The target was a HEPN domain-containing protein from Rhizobiaceae.

Target sequence: MDLAHPDQSAKVRDILALATQYRDAAVKLGEGVSKPNHIPRRLLALHSIELYLNALLLAKGIDQKTICGFEHDLGERTRIAVNAGLVLRSRTAEHLATLSRNREYIVIRYGPVPTAKLSQINRVMATLDEVSKRVRRMLRAT

Starting binder sequence: NEEEIVEMVLEDAENLEELLEDMEALIKQFKMDSSKFESEYKSTLIEMKKKGASLREIKEAAKKLMLEFLKEHKEENKEENQ

Folding the sequences together gives this model.
């Protein structure tokens, strides 16, 4: 891990490992079923994205107290991550901003939500796939 | 370093559409002028696919184009700062 603060490399590595566990769980929920569990799958996928972005921000020197202050806002995390060098396709950056604007992370926690008000699950999983790959490559954590 | 980022990002693409999107993302991230990409690089890579080039061949051409573009950009910035 190429970090400016060596004692944080273990924290970054642990957060990346946890993010990967959530990603793998979200992928697994979609396997082998014709009607996957969209709401639980979304929750796992969104939390995985958040953790990948947290790991990157921490590695770039943003302290954990500041990161906690973002709560679950993926758009703010993305803005800072891109300014720190994260390369994302435009459609992915726009999707992350939309997740924040529509507060999708909040509405899925508290009950059934009309799917018309949510991103397509395939878009969520594509965003997760891109974010996970780009964060891992930028940090060379694996 | 920026050259490693170019190589790593462009390797991830699974088709031409993704490759072009990733090139555009790199141009934006490095704050390079997109006009040469839009006018020359896209058509070059699309023509390669029309002529039957494999994804591997197209990726290698894209990496070469982007690395040349990055080198040009760094030289222009260096001259402007003097």

Every structure and outcome described here was computed, not measured.

The first candidate, with the binder mutations E18→K/E21→Q/D22→E, scored far below the starting design. These positions on the binder's second helix had formed salt bridges with the target's R89, R91 and R134, and the candidate could not be placed reliably. Reversing one negative charge and removing another probably undermined the attraction to these arginines.

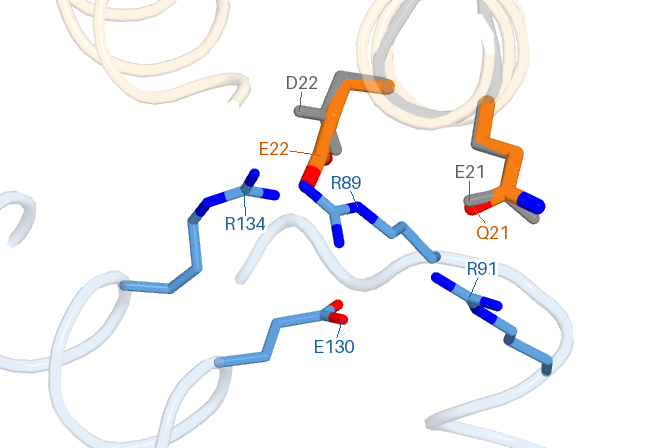
D22→E and E21→Q overlaid on the earlier pose near target R89, R91, E130 and R134, with old side chains gray, new ones orange and target residues blue. The close-ups each come from a single predicted structure, whose polar contacts are dashed; a bond that most other predictions lack is treated as absent in the text.

M8→E/V9→I/Q29→H was predicted to improve binding over the starting design. On the first helix, M8 had only rested against target R137, whereas E8 added salt bridges to R137 and R140. I9 kept valine's packing on target V87 and R134. H29 still lay against target G85 and V87, without glutamine's hydrogen bond to the V82 backbone, and the binder's D12 and L26 lost some packing. The new charge pairing may explain the gain, though no mutation was tested alone. All three were carried forward.

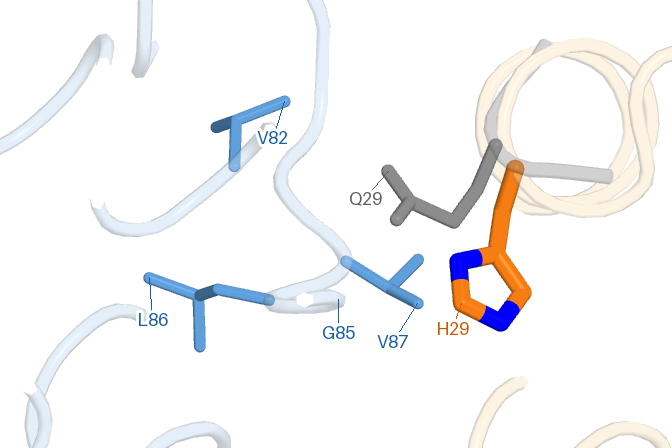
Q29→H beside target V82, G85, L86 and V87.

The calculation strongly disfavored I9→V/D12→G/L26→N relative to this new best design. D12 had formed salt bridges with target R134 and R137, which glycine could not replace. V9 reached target V87 but not R134, and N26 only grazed V87, as leucine had. Losing the carboxylate was the likeliest cost.

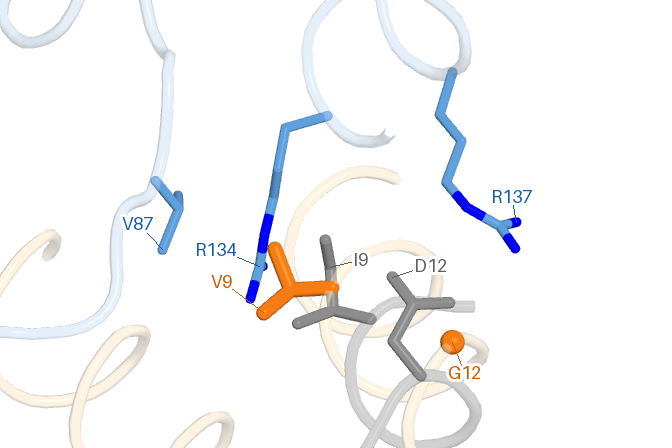
I9→V and D12→G near target V87, R134 and R137.

D12→N/E18→Y/L26→F was predicted to impair binding severely, and no dependable pose emerged. Asparagine resembles aspartate in shape but lacks the charge that had paired with target R134 and R137. Tyrosine likewise removed the acid facing target R89, so the first two mutations may have compounded each other.

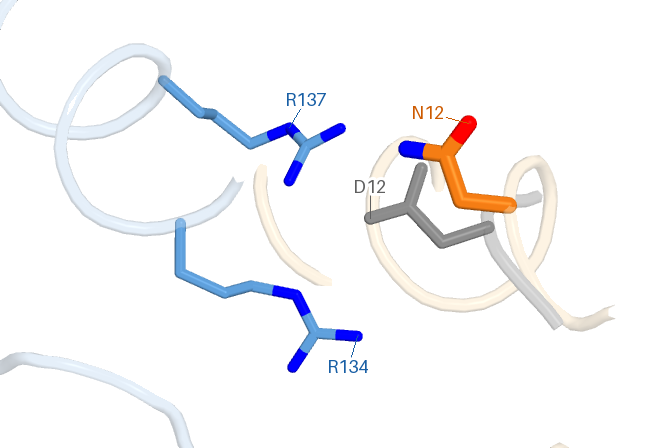
D12→N overlaid on the earlier pose by target R134 and R137.

E8→K/E21→Q/D22→N scored far below the best design so far, with its placement unresolved. Lysine put a positive charge where E8 had paired with target R137 and R140, while the amides neutralized the partners of R89, R91 and R134. Hydrogen-bonding groups apparently could not make up for so much lost negative charge.

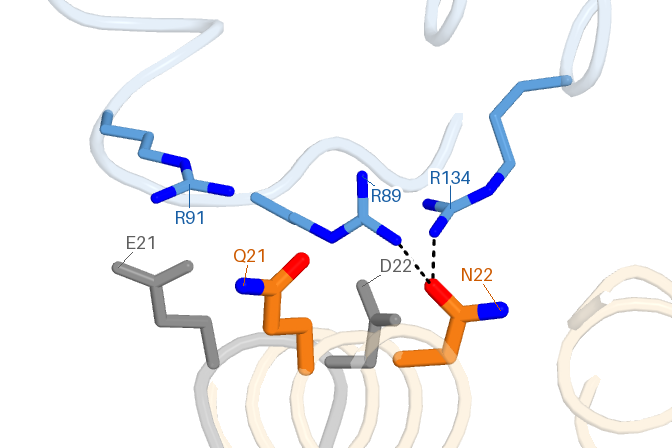
D22→N and E21→Q with target R89, R91 and R134.

D12→L/A13→M/E21→Y was predicted to be highly deleterious and gave no trustworthy complex. Uncharged, bulkier side chains replaced the acids that had paired with target R134, R137 and R91. Methionine also enlarged a binder loop residue that had just brushed target R89. Added hydrophobic surface seemed a poor exchange for salt bridges.

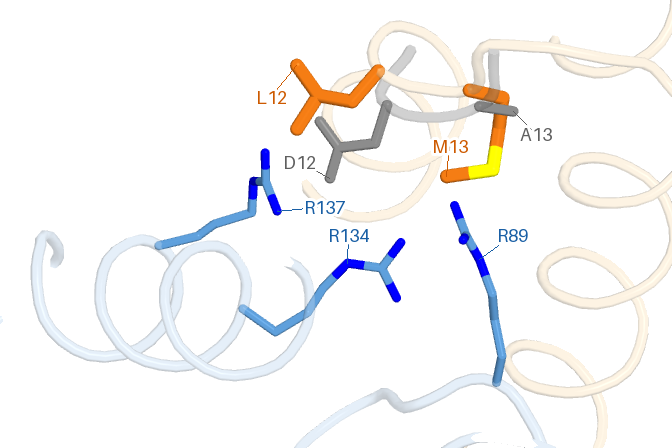
D12→L and A13→M overlaid on the earlier pose near target R89, R134 and R137.

The calculation favored E4→Q/E14→K/E18→D over the best design so far. E18 had paired with target R89, and the shorter D18 paired with both R89 and R91. The binder's E21 gained hydrogen bonds to target S90 and the R91 backbone, although E8 lost its salt bridge to R137. Q4 only skimmed target R140, and position 14 made no lasting contact before or after. The richer network around D18 and E21 plausibly drove the gain, and all three mutations were kept.

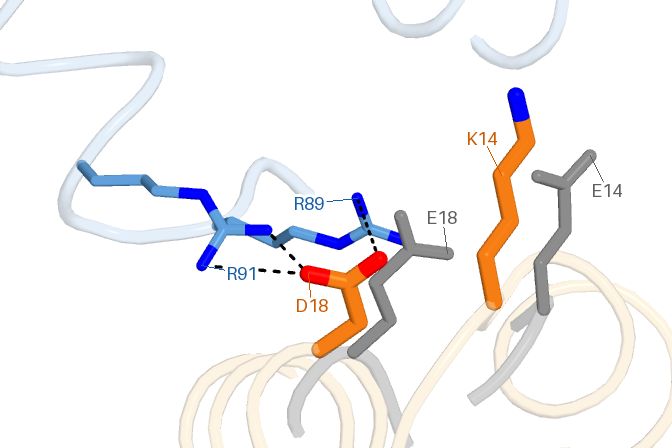
E18→D and E14→K near target R89 and R91.

Against that updated design, D12→T/E17→D/D22→E was predicted to impair binding sharply. T12 lost aspartate's salt bridges and hardly reached target R134, while D17 lost a faint contact with R91. E22 preserved the bridges to target R89 and R134, but its neighbors rearranged: D18 lost its bridge to R91 and its packing on R89, and E21 gained a bridge to R89 while releasing S90. Either the missing charge or this rearrangement could have been responsible.

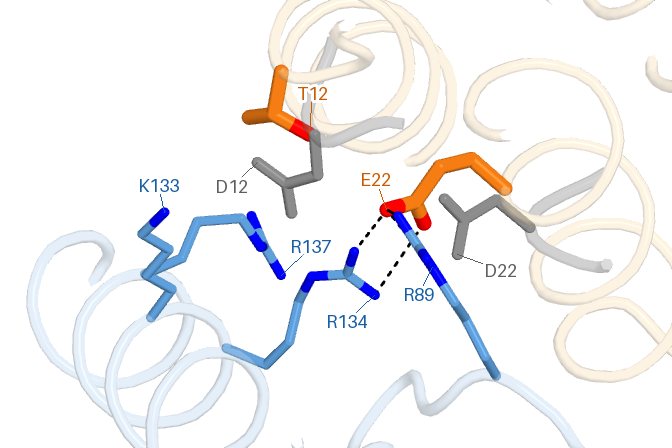
D22→E and D12→T among target R89, K133, R134 and R137.

I9→P/A13→D/H29→T fell far below the best design so far in the calculation and had no reliable pose. I9 and H29 had both covered target V87. Proline tends to disrupt helices, and threonine has less reach than histidine. An extra acid near target R89 evidently did not compensate.

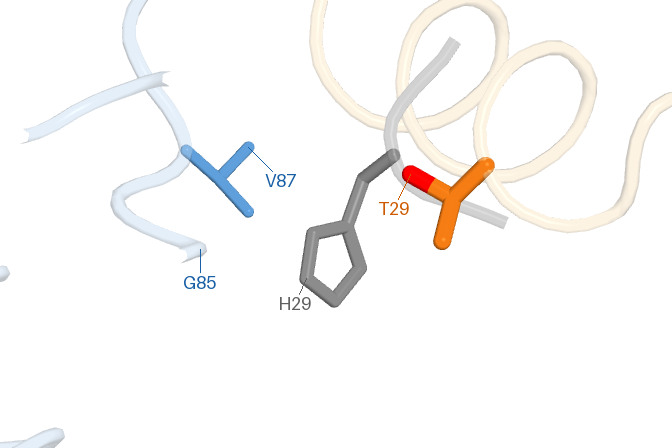
H29→T overlaid on the earlier pose beside target G85 and V87.

For I9→G/D22→N/A25→G, the prediction was a large loss of binding, with no settled placement. The glycines removed I9's packing on target V87 and R134 and A25's light touch on V87 and L88, and may have loosened both helices. N22 lacked the charge that had engaged target R89 and R134.

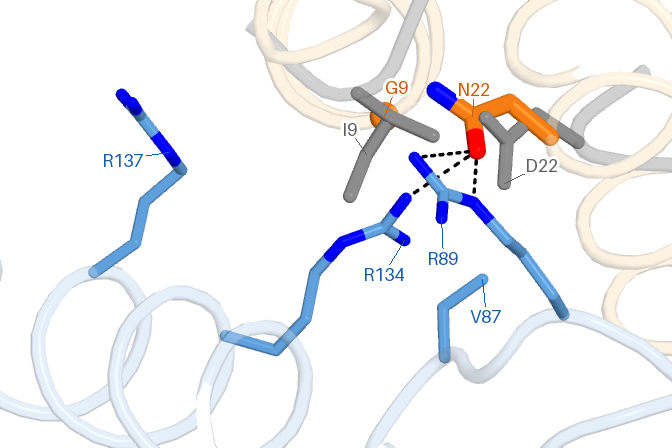
D22→N and I9→G near target V87, R89, R134 and R137.

D12→Y/D18→E/D22→Q was strongly disfavored by the calculation, which left the binding mode uncertain. Glutamate at 18 had been tolerated in earlier designs, so suspicion fell mainly on positions 12 and 22, where both acidic partners of target R134 disappeared together.

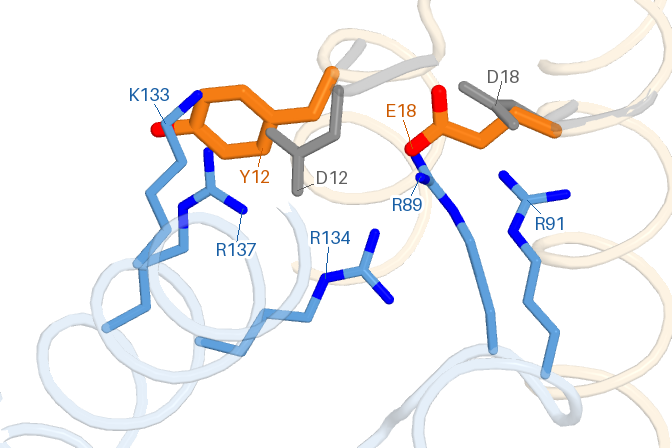
D12→Y and D18→E overlaid on the earlier pose among target R89, R91, K133, R134 and R137.

D12→E/D22→G/A25→S scored far below the best design so far. E12 kept the salt bridge to target R134 but not R137, and G22 lost aspartate's bridges to R89 and R134. The binder shifted, and D18 and E21 no longer lay against R89. New contacts appeared, including hydrogen bonds from S25 to target S90 and a bridge from E8 to R134, but apparently did not replace those lost.

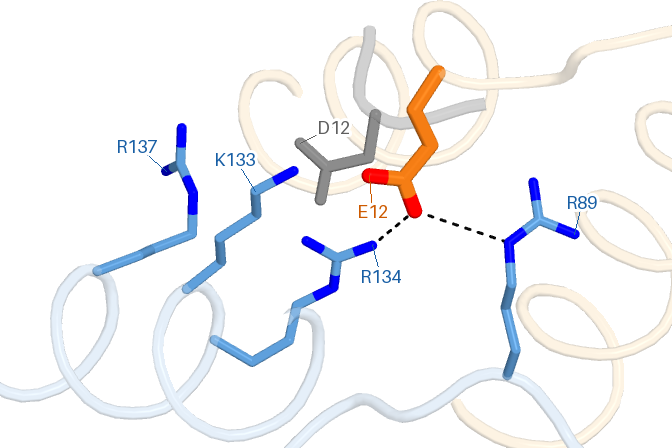
D12→E with target R89, K133, R134 and R137.

I9→S/D12→E/E21→R was predicted to be very deleterious, and its pose could not be established. Arginine at 21 probably repelled target R91, where glutamate had made a salt bridge and hydrogen bonds. Serine removed most of the nonpolar surface facing target V87, so the effect of lengthening the acid at 12 could not be separated out.

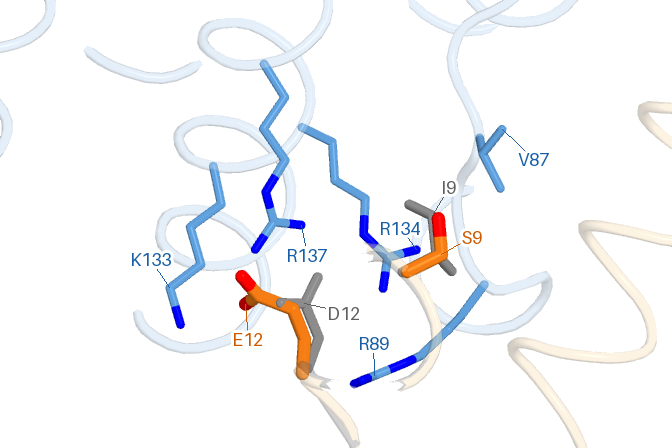
D12→E and I9→S overlaid on the earlier pose near target V87, R89, K133, R134 and R137.

The calculation placed A13→F/E21→P/H29→E far below the best design so far, without a credible pose. Proline could not reproduce E21's bonds to target S90 and R91 and may have bent the second helix. Phenylalanine might have crowded target R89, while glutamate brought a charge to the nonpolar patch at G85 and V87.

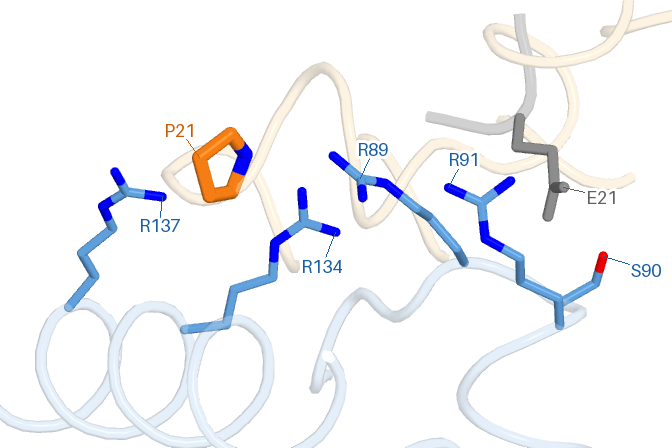
E21→P overlaid on the earlier pose, with target R89, S90, R91, R134 and R137.

Q4→E/I9→L/D18→N was predicted to impair binding. E4 made no persistent contact, and L9 retained isoleucine's packing on target V87 and R134. N18 still rested on target R89 but lost the bridges to R89 and R91, and E21 lost its hydrogen bonds to S90 and the R91 backbone. This suggested that charge at 18 mattered beyond shape alone.

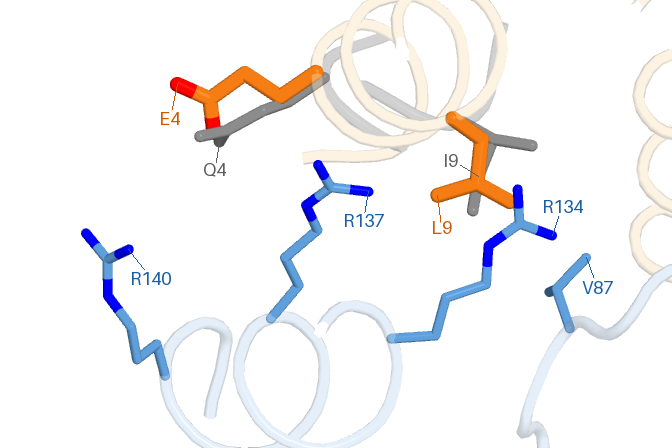
I9→L and Q4→E near target V87, R134, R137 and R140.

E8→Q/D12→Q/D18→Q scored below the best design so far. The salt bridges at all three positions vanished, as did E21's hydrogen bonds to target S90 and R91. However, Q8 stayed against target R137, Q12 hydrogen-bonded to R134 and Q18 to R89, and the binder's I5 and I9 gained packing on R137. These contacts may have cushioned the loss.

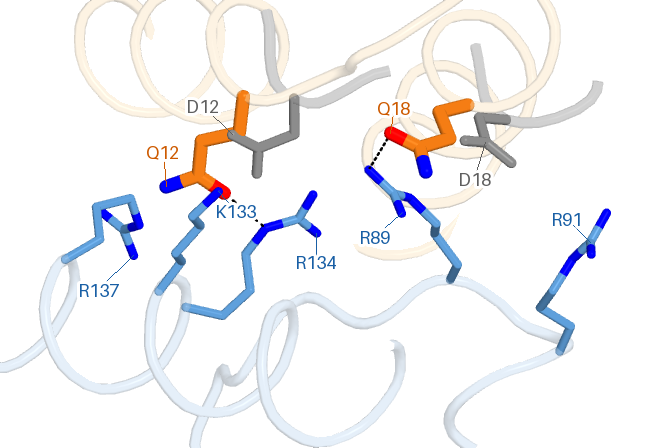
D12→Q and D18→Q among target R89, R91, K133, R134 and R137.

E8→Q/D12→L/E21→Y was predicted to be strongly deleterious. With these acids gone, the binder was modelled in another pose: Q8 and L12 met the target's Y22, L12 also touched L43 and H47, and Y21 grazed R109 and Y110. The acids had probably helped to specify the original site.

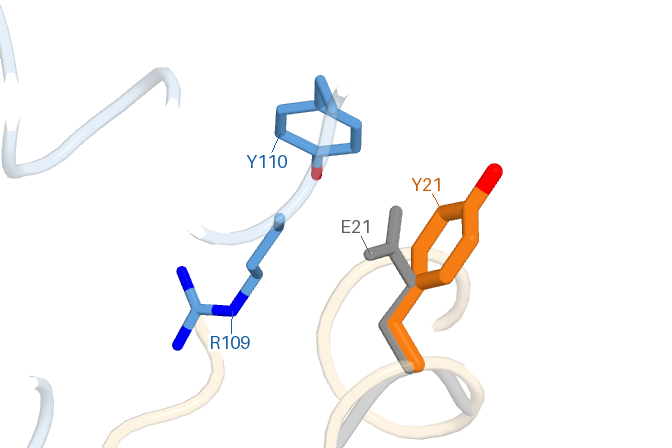
E21→Y near target R109 and Y110, with the old binder overlaid on the new pose.

The best design overall combined M8→E/V9→I/Q29→H with E4→Q/E14→K/E18→D. It scored far above the starting design, and its interface was predicted with confidence.

Final binder sequence: NEEQIVEEILEDAKNLEDLLEDMEALIKHFKMDSSKFESEYKSTLIEMKKKGASLREIKEAAKKLMLEFLKEHKEENKEENQ

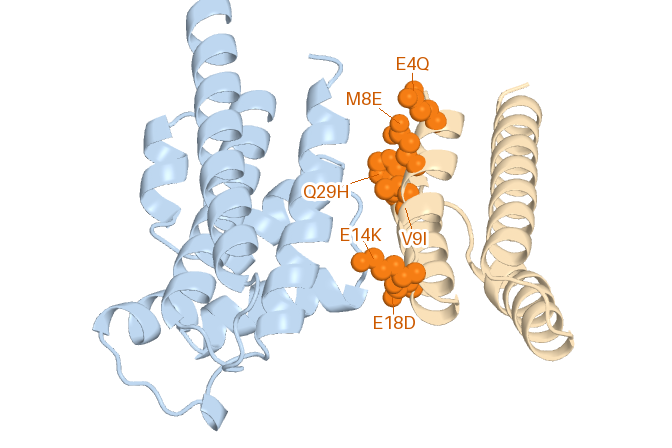
The final complex, with the target pale blue, the binder pale orange and side chains that differ from the start as orange spheres.

For this arginine-rich site, the predictions favored a binder with well-placed acids. On the first helix, E8 paired with target R140 and D12 with R134 and R137. On the second, D18 paired with target R89 and R91, D22 with R89 and R134, and E21 with R91 while also hydrogen-bonding to S90 and the nearby backbone. Beside this network, the favored design covered target V87 with a hydrophobic side chain at 9 and a histidine at 29, which also touched G85.

The predictions argued against neutralizing or reversing these acids, even with similarly shaped amides, and against glycine or proline in the contacting helices. Lengthening D12 or D22 to glutamate appeared only in disfavored candidates. Because mutations always came in groups, these preferences were inferences, and the overall preference for negative charge was better supported than any single substitution.